Mutations in an antibody Fv modeled against a putative pterin-4-alpha-carbinolamine dehydratase

The starting design is an antibody Fv that sits across a helical face and neighboring loops of its target, a putative pterin-4-alpha-carbinolamine dehydratase from Chloroflexota. All structures and binding effects described here come from computer models of the interface, and none is measured.

Target: MTSVPLTDVEIASALNDLPGWERDGDALTRTVTFDAYLAGAAFASAVGVLAEGLGHHPDLYIGYKKVTVRFNTHDAGGKITAKDVAAARAVNALRVSQANSELTSTRIPRTIGPRLSDLLC

Starting design: VH: EVQLVESGGGLVQPGGSLKLSCAASGFTFSSHRMHWVRQASGKGLEWVGRIEKKYNGYATAYAASMRGRLTISRDDSKNTAFLQMNSLKSDDTAMYYCVIDAGVILDQWGQGTLVTVSS VL: DIVMTQSPLSLSVTPGEPASISCRSSQSELYKALSVLLEWYLQKPGQSPQPLIYLVSDRASGVPDRFSGSGSGTDFTLKIIRVEAEDAGTYYCMQRGPFSNTFGQGTRLEIK

Predicted structure:
Amino acid sequence: MTSVPLTDVEIASALNDLPGWERDGDALTRTVTFDAYLAGAAFASAVGVLAEGLGHHPDLYIGYKKVTVRFNTHDAGGKITAKDVAAARAVNALRVSQANSELTSTRIPRTIGPRLSDLLC
Amino acid sequence: EVQLVESGGGLVQPGGSLKLSCAASGFTFSSHRMHWVRQASGKGLEWVGRIEKKYNGYATAYAASMRGRLTISRDDSKNTAFLQMNSLKSDDTAMYYCVIDAGVILDQWGQGTLVTVSS
Amino acid sequence: DIVMTQSPLSLSVTPGEPASISCRSSQSELYKALSVLLEWYLQKPGQSPQPLIYLVSDRASGVPDRFSGSGSGTDFTLKIIRVEAEDAGTYYCMQRGPFSNTFGQGTRLEIK
Repeated sequence: MTSVPLTDVEIASALNDLPGWERDGDALTRTVTFDAYLAGAAFASAVGVLAEGLGHHPDLYIGYKKVTVRFNTHDAGGKITAKDVAAARAVNALRVSQANSELTSTRIPRTIGPRLSDLLC
Repeated sequence: EVQLVESGGGLVQPGGSLKLSCAASGFTFSSHRMHWVRQASGKGLEWVGRIEKKYNGYATAYAASMRGRLTISRDDSKNTAFLQMNSLKSDDTAMYYCVIDAGVILDQWGQGTLVTVSS
Repeated sequence: DIVMTQSPLSLSVTPGEPASISCRSSQSELYKALSVLLEWYLQKPGQSPQPLIYLVSDRASGVPDRFSGSGSGTDFTLKIIRVEAEDAGTYYCMQRGPFSNTFGQGTRLEIK
């Protein structure tokens, strides 16, 4: 099993099953917006925890009430592979709409993932 | 075709050491995480540890019960992963599998190599 | 390390009948994001384990659609709609994590 760059047709087909994701050159990207800045930061942390579990890491851009997740596969020449598609599916399995809802209530969710101190230990 | 062949198992006395090998072929070995999983006779699967791919710096992680006695390494030029076991105990007796990580799933498993720790 | 608890540890099912296997995680609130990295494996008698389900509910390549996975949070379920003789074996859930992975203790499925 080899990390093989996907063809343009394969990428287009994969995106049909990846709501919210789009192709940006040689990467898959998704930008998620939030009702509060802290929800975005919590989401980015959860994506980081998920990526560490997968062994496949995105670039994360934390903006004001939005987060962009960007995947490509460096050891496949910086191109899109099946690993990027699988990681995008894993990110979509996180409950983005639930995270937004939980942060707009009087209850602040603990975190979607472990605290940064736990990740750094 | 993807193949994983474990070797280096056998009989060893308590307190002894053993190094297992996992010879891999049919895929780009350096771009995949590799895991070791063990299974005592008639018992369940127990995750032992993993080693990261080259791009992720070969970082290792181990089950808490294994920490300090086991070392996982790899040699990408030989397409081989290793499990060094020290201070072996009778409860380390098990079949040891090497496993390819496809990222979201432990995709391919070897046939295993048997380690028996007994006097 | 997270503890994964399976129930039942053994079950015996008549061919053509459904089977259901539960898996519960000791996962703390700190690791809730990892709940999506829940996998299932099957070990048929005399064989190495094989992948079955990933990301809670996605079937691995070649797995028949009579197998389905579901769950969220700490509680997960594997279902087989109509059990066939070839389904005999031991089923394991596994929680994938950033620092370790944990298998459940296994559920042995026998076909009557």

Binder residues carry H: for the heavy chain or L: for the light chain, and target residues have no prefix. Numbering is sequential along each chain and follows no antibody scheme.

The light chain covers a largely nonpolar patch, with L:A33, L:L34, L:V36, L:L37 and L:L55 lying against helical residues that include A46, V49, L50, L54, A90 and A93. Nearby, L:D58 pairs with R89. The heavy chain makes more polar contacts, reaching the backbone of E52, G53 and G55 and the charge of D75, while several of its side chains gather around M1.

Step 1 combines H:R33Q and H:V104L, and the predicted consequence is a loss of binding. H:R33, in CDR-H1, donates hydrogen bonds to the backbone of E52 and G53, whereas the shorter glutamine only grazes L54 and G55. Leucine at H:104 meets L54 and A86 just as valine does. The lost hydrogen bonds are the likelier cause, although the mutations are not separated. The starting design is kept.

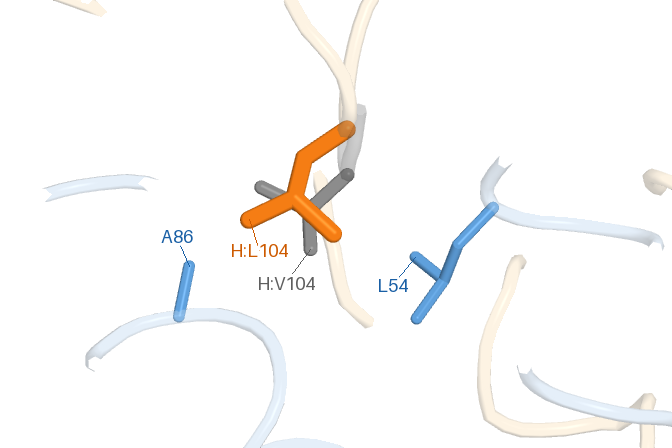
H:V104L is shown with L54 and A86, with the old side chain gray, the new one orange and target residues blue, as in all close-ups. Each close-up shows one of several predicted models, with close polar atoms joined by dashes; a bond that most other predictions lack is treated as absent in the text.

In step 2, H:T28V with H:Q108E is computed to be inconsequential for binding. H:T28 only brushes T2 and H:Q108 rests against M1, and neither replacement keeps a steady contact. H:S31 gains a hydrogen bond to S3. The old contacts appear to matter little, or to be offset by the new one, and the pair is not adopted.

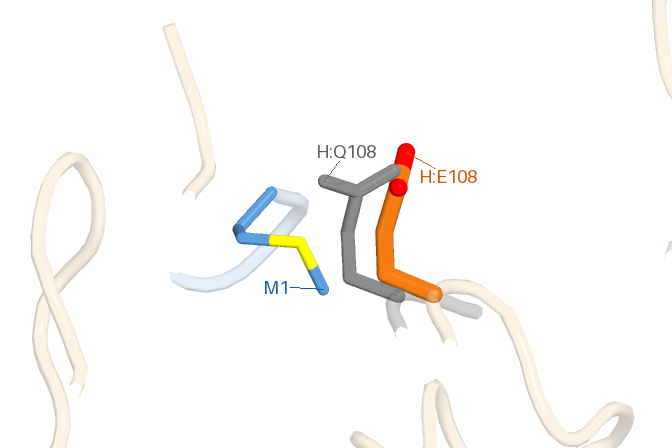
H:Q108E is shown with M1.

Step 3 makes H:R33L alone, with an unfavorable predicted effect. Leucine lies against G55 but has no donor to offer the backbone of E52 and G53. Although L:R96 picks up a hydrogen bond to G53, the design still falls behind. Arginine probably suits this site because its long, positive side chain can reach carbonyl oxygens left exposed at the end of a helix.

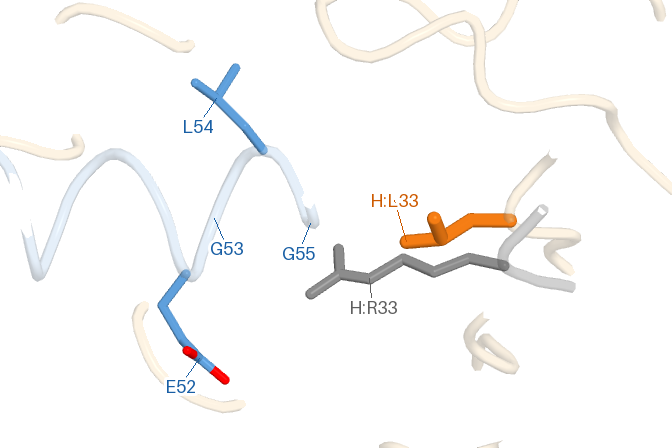
H:R33L is shown with E52, G53, L54 and G55.

Step 4 introduces L:Y31N and L:R96S, which give modeled binding equivalent to the best design so far. Neither tyrosine nor asparagine at L:31 holds a steady contact. Serine at L:96 gives up the arginine's contact with G53, and the pose shifts. That CDR-L3 contact thus seems dispensable, at least in this combination. Neither mutation is retained here.

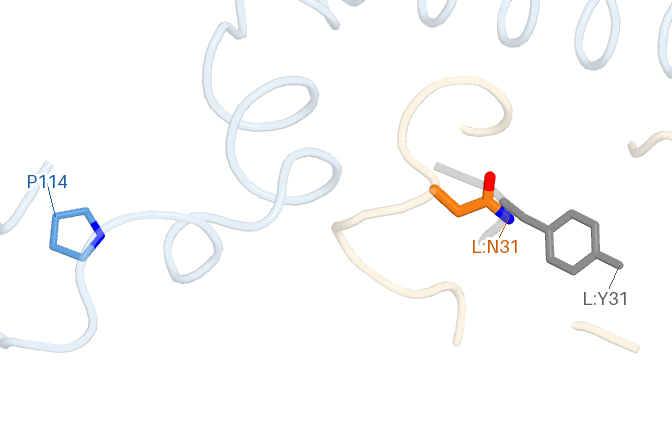
L:Y31N is shown with P114.

When H:D107F is modeled in step 5, the stability of the complex is essentially unaffected. The aspartate, in CDR-H3, is only marginally in contact with M1, and phenylalanine finds no steady partner as the pose shifts. A large hydrophobic ring presumably adds little unless it has a surface to cover. The aspartate stays.

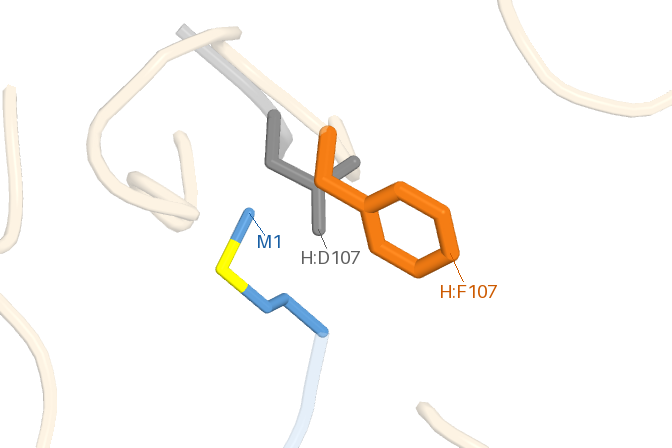
H:D107F is shown with M1.

In step 6, the complex bearing H:G103D and L:R96P is predicted to be looser. H:103 trades a faint contact with L54 for one with K83, without forming a salt bridge, and proline at L:96 scarcely reaches G53. The hydrogen bonds from H:S31 to K83 and from H:N56 to G55 disappear. Removing a glycine and adding a proline can each restrict a loop, so either could be responsible, and both are dropped.

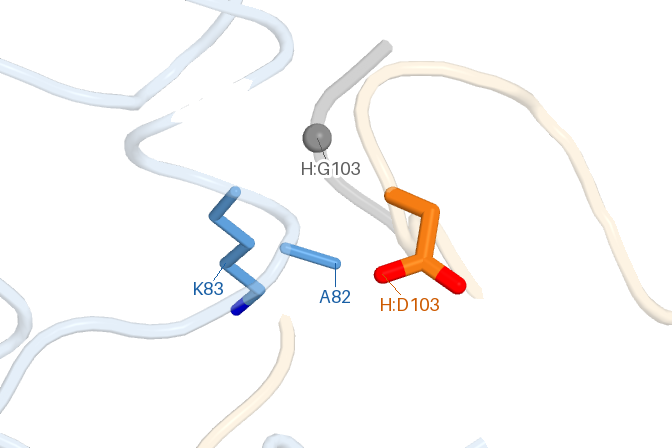
H:G103D is shown with A82 and K83, with the old binder laid onto the new pose.

Step 7 pairs H:G26A with H:R33Y, and the computed result is a loss. H:26 has no steady contact in either form. Tyrosine at H:33 settles against G55 without reproducing the arginine's backbone hydrogen bonds, the pose shifts, and H:N56 loses its own bond to G55. A cost from H:G26A cannot be excluded, but the pattern resembles that of H:R33L and suggests that bulk cannot replace the arginine's polar contacts.

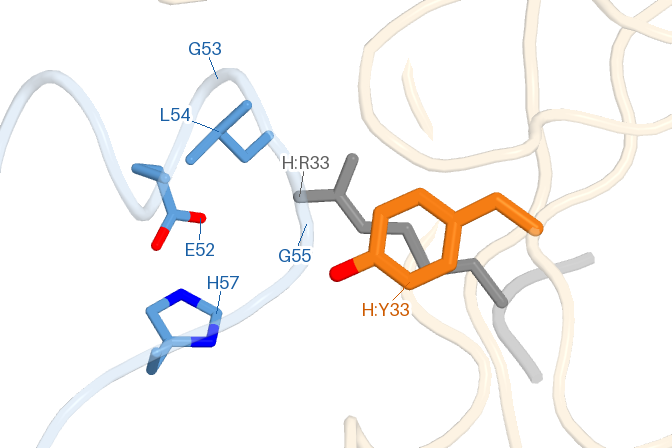
H:R33Y is shown with E52, G53, L54, G55 and H57.

In step 8, H:D107L with L:L55N is predicted to harm binding. Leucine at H:107 gains a contact with M1. In CDR-L2, L:L55 lies against both R89 and A90, but asparagine keeps only A90. Since H:107 tolerates phenylalanine, suspicion falls on placing a polar amide where a hydrocarbon fits the helix, though L:L55N is not tested alone. The pair is rejected.

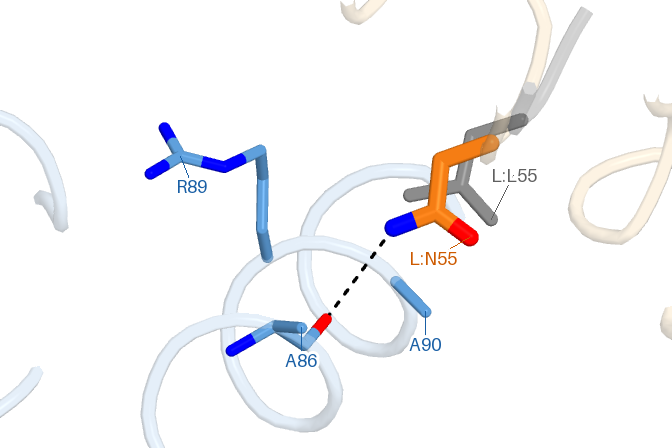
L:L55N is shown with A86, R89 and A90.

Step 9 makes H:S31N and L:V36G, whose modeled effect is unfavorable. Asparagine at H:31 preserves the backbone hydrogen bond to K83 and adds a contact with D75. Glycine at L:36 leaves nothing to cover A93 and L94, where valine sits. The lost nonpolar contact, perhaps with added flexibility in CDR-L1, is the more plausible explanation, but the effect belongs to the pair.

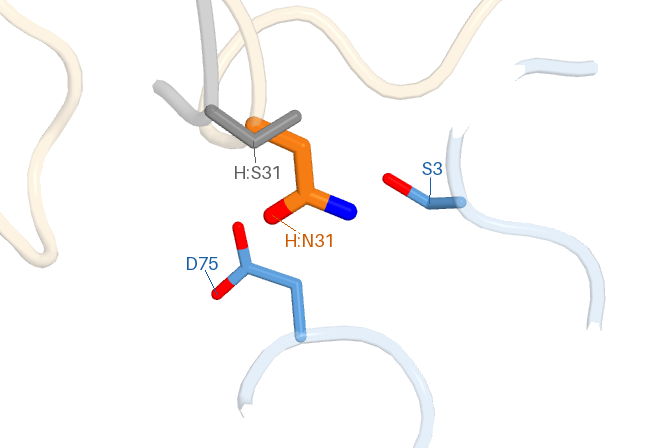
H:S31N is shown with S3 and D75.

In step 10, H:T28L produces predicted binding on a par with the best design so far, still the starting one. Threonine just skims T2, and leucine makes no steady contact. As with valine in step 2, a more hydrophobic residue seems to find nothing useful at this edge of the interface, and it is not kept.

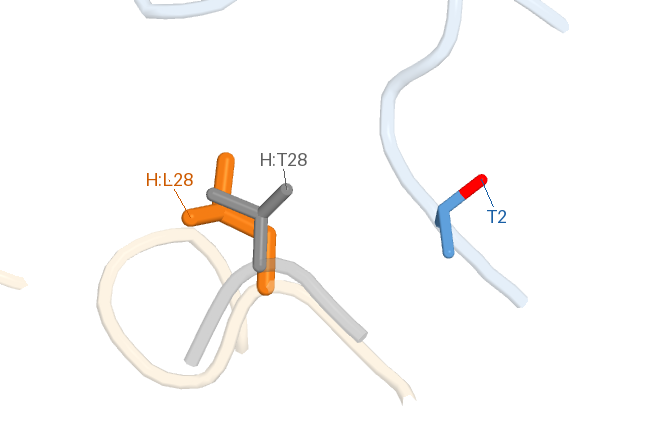
H:T28L is shown with T2.

When L:D58R and L:G97S are modeled in step 11, the complex is about as stable as before. Reversing the charge at L:58 breaks the salt bridge with R89 and brings like charges together, but the new arginine lies along R89 and forms a salt bridge with D17. These changes may roughly cancel. L:97 remains in slight contact with G53, and neither mutation is carried forward.

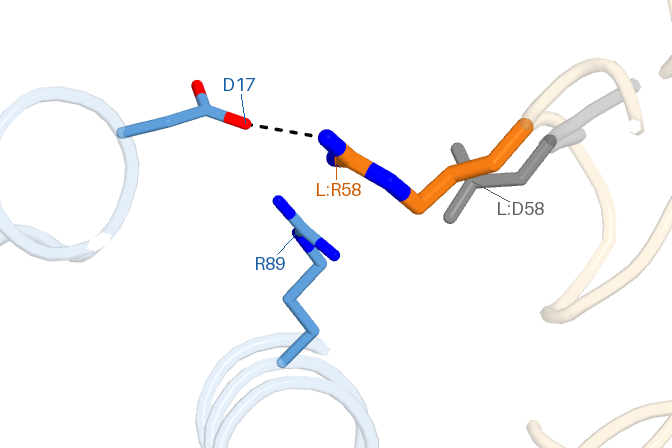
L:D58R is shown with D17 and R89.

In step 12, the complex bearing H:Y55K is expected to be looser. Lysine still touches H74, as tyrosine does, but its CDR-H2 neighbor H:K53 loses the salt bridge with D75 and bonds to the backbone of G55 instead. The flat ring may be the better partner for histidine, and another positive charge may displace H:K53. Tyrosine is retained.

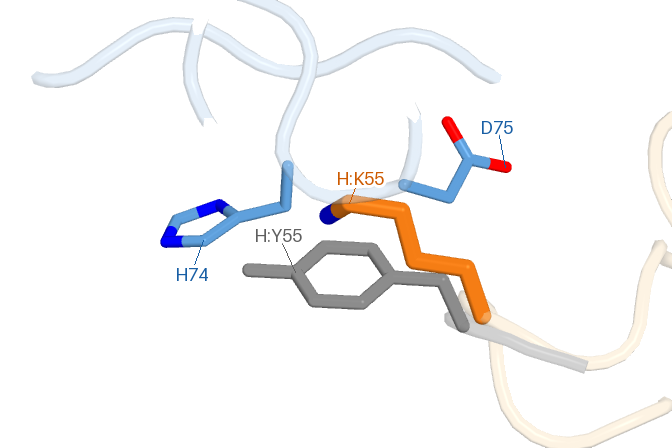
H:Y55K is shown with H74 and D75.

Step 13 makes H:I100V, with no appreciable difference in predicted binding. Valine is one carbon smaller than isoleucine and no longer holds a steady contact with M1. Together with step 2, this suggests that nonpolar contact with the target's first residue contributes little, perhaps because chain ends are mobile. The starting design remains in place.

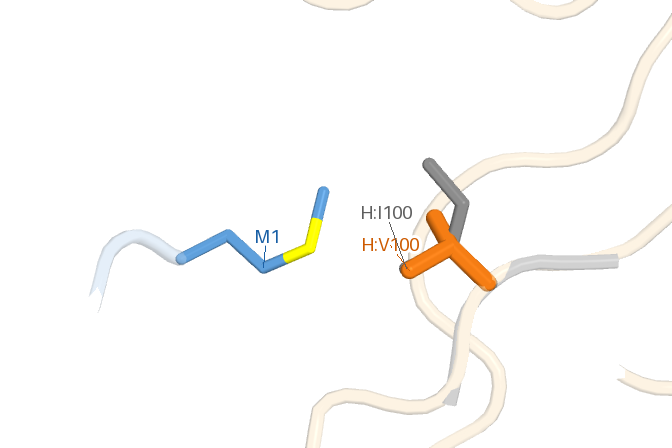
H:I100V is shown with M1.

In step 14, L:Y31N with L:P98R is computed to benefit binding. L:31 again has no steady contact, and arginine at L:98 gives up the proline's contact with E52 while only grazing V49. Elsewhere, L:A33 gains V49, L:R96 hydrogen-bonds to the backbone of G53, and H:V104 loses L54. The mutated residues' own contacts do not explain the gain. Replacing proline may let CDR-L3 settle differently, but neither mutation is isolated. Both are carried forward in the new best design so far.

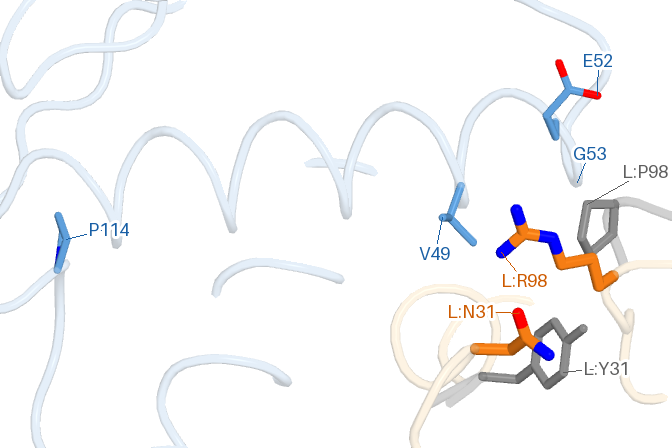
L:P98R and L:Y31N are shown with V49, E52, G53 and P114.

Step 15 adds L:A33T to that design, and the predicted effect is unfavorable. Alanine lies against A46 and V49. Threonine keeps both and also reaches L94, but the pose shifts. Its branched, partly polar side chain may fit this nonpolar spot less well than a methyl group, so wider contact need not be better contact. Alanine stays.

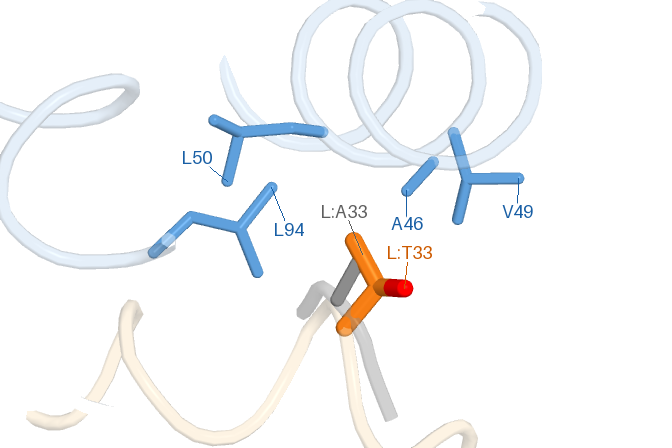
L:A33T is shown with A46, V49, L50 and L94, with the old binder laid onto the new pose.

In step 16, H:R33L with H:V104Q produces much looser modeled binding than the best design so far. Leucine again exchanges the hydrogen bonds to E52 and G53 for contact with G55, and H:N56 loses its bond as well. Glutamine at H:104 still meets A86, but brings a polar group to a nonpolar partner. The drop exceeds that of H:R33L alone, hinting at a further cost from glutamine, although the light chain also differs from step 3. Both are discarded.

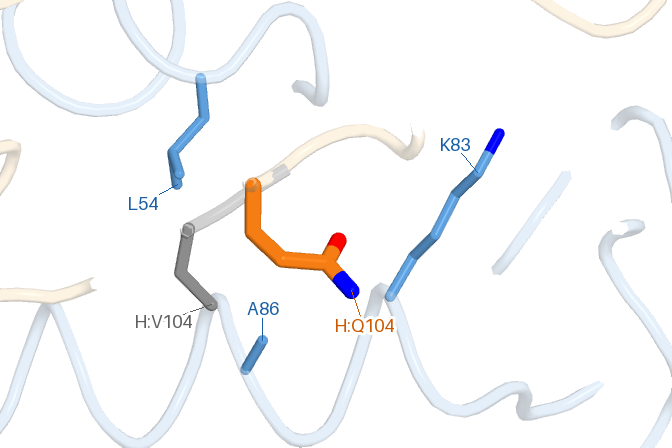
H:V104Q is shown with L54, K83 and A86.

When H:H32E is modeled in step 17, the complex is stabilized. Histidine hydrogen-bonds to the backbone of M1 and rests against M1, T2 and K83. Glutamate instead hydrogen-bonds to T2 and S3 and forms a salt bridge with K83. H:Y55 also gains contact with D75, while L:R96 loses its bond to G53. A carboxylate probably suits this site because it serves both a positive charge and nearby hydrogen-bond donors. The mutation is kept.

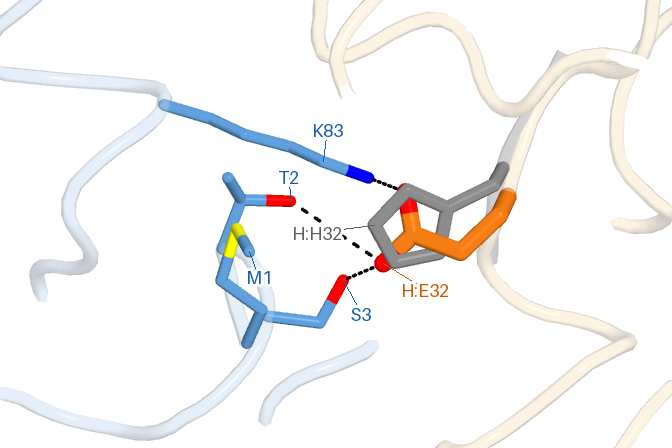
H:H32E is shown with M1, T2, S3 and K83.

The best design overall carries H:H32E, L:Y31N and L:P98R. Its predicted binding is far better than that of the starting design, and its interface is modeled with confidence.

Final design: VH: EVQLVESGGGLVQPGGSLKLSCAASGFTFSSERMHWVRQASGKGLEWVGRIEKKYNGYATAYAASMRGRLTISRDDSKNTAFLQMNSLKSDDTAMYYCVIDAGVILDQWGQGTLVTVSS VL: DIVMTQSPLSLSVTPGEPASISCRSSQSELNKALSVLLEWYLQKPGQSPQPLIYLVSDRASGVPDRFSGSGSGTDFTLKIIRVEAEDAGTYYCMQRGRFSNTFGQGTRLEIK

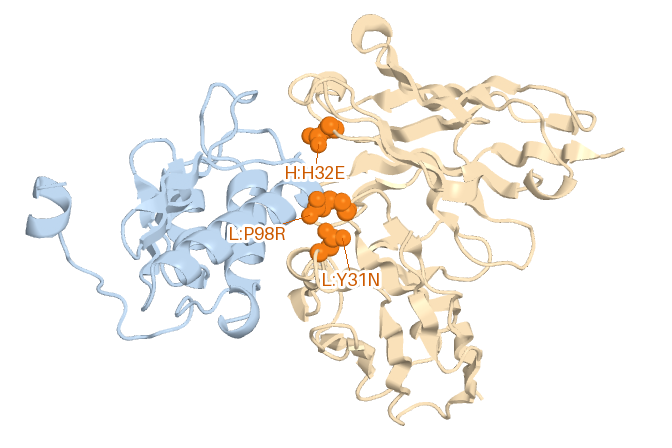
The whole final complex is shown with the target pale blue, the binder pale orange and the side chains that differ from the start as orange spheres.

For this target, the predictions favor precise polar contacts beside a closely fitted nonpolar patch. The backbone of E52 and G53 is best served by arginine at H:33, with H:N56 bonding to G55 nearby. K83, T2 and S3 favor glutamate at H:32, while H74 and D75 are well matched by tyrosine at H:55 and lysine at H:53. On the helices, the models favor a small alanine at L:33 against A46 and V49, with aliphatic residues at L:34, L:36, L:37, L:55 and H:104, although the support for these comes from combined mutations or from contacts alone. Asparagine at L:31 and arginine at L:98 are favored as a pair, and L:58 appears to accept either charge.

The predictions argue against replacing H:R33, putting lysine at H:55 or threonine at L:33, and, less certainly, removing or making polar the side chains that cover A86, A90 and A93. They show little to gain from hydrophobic residues at H:28 or H:107, on the fringe near M1 and T2.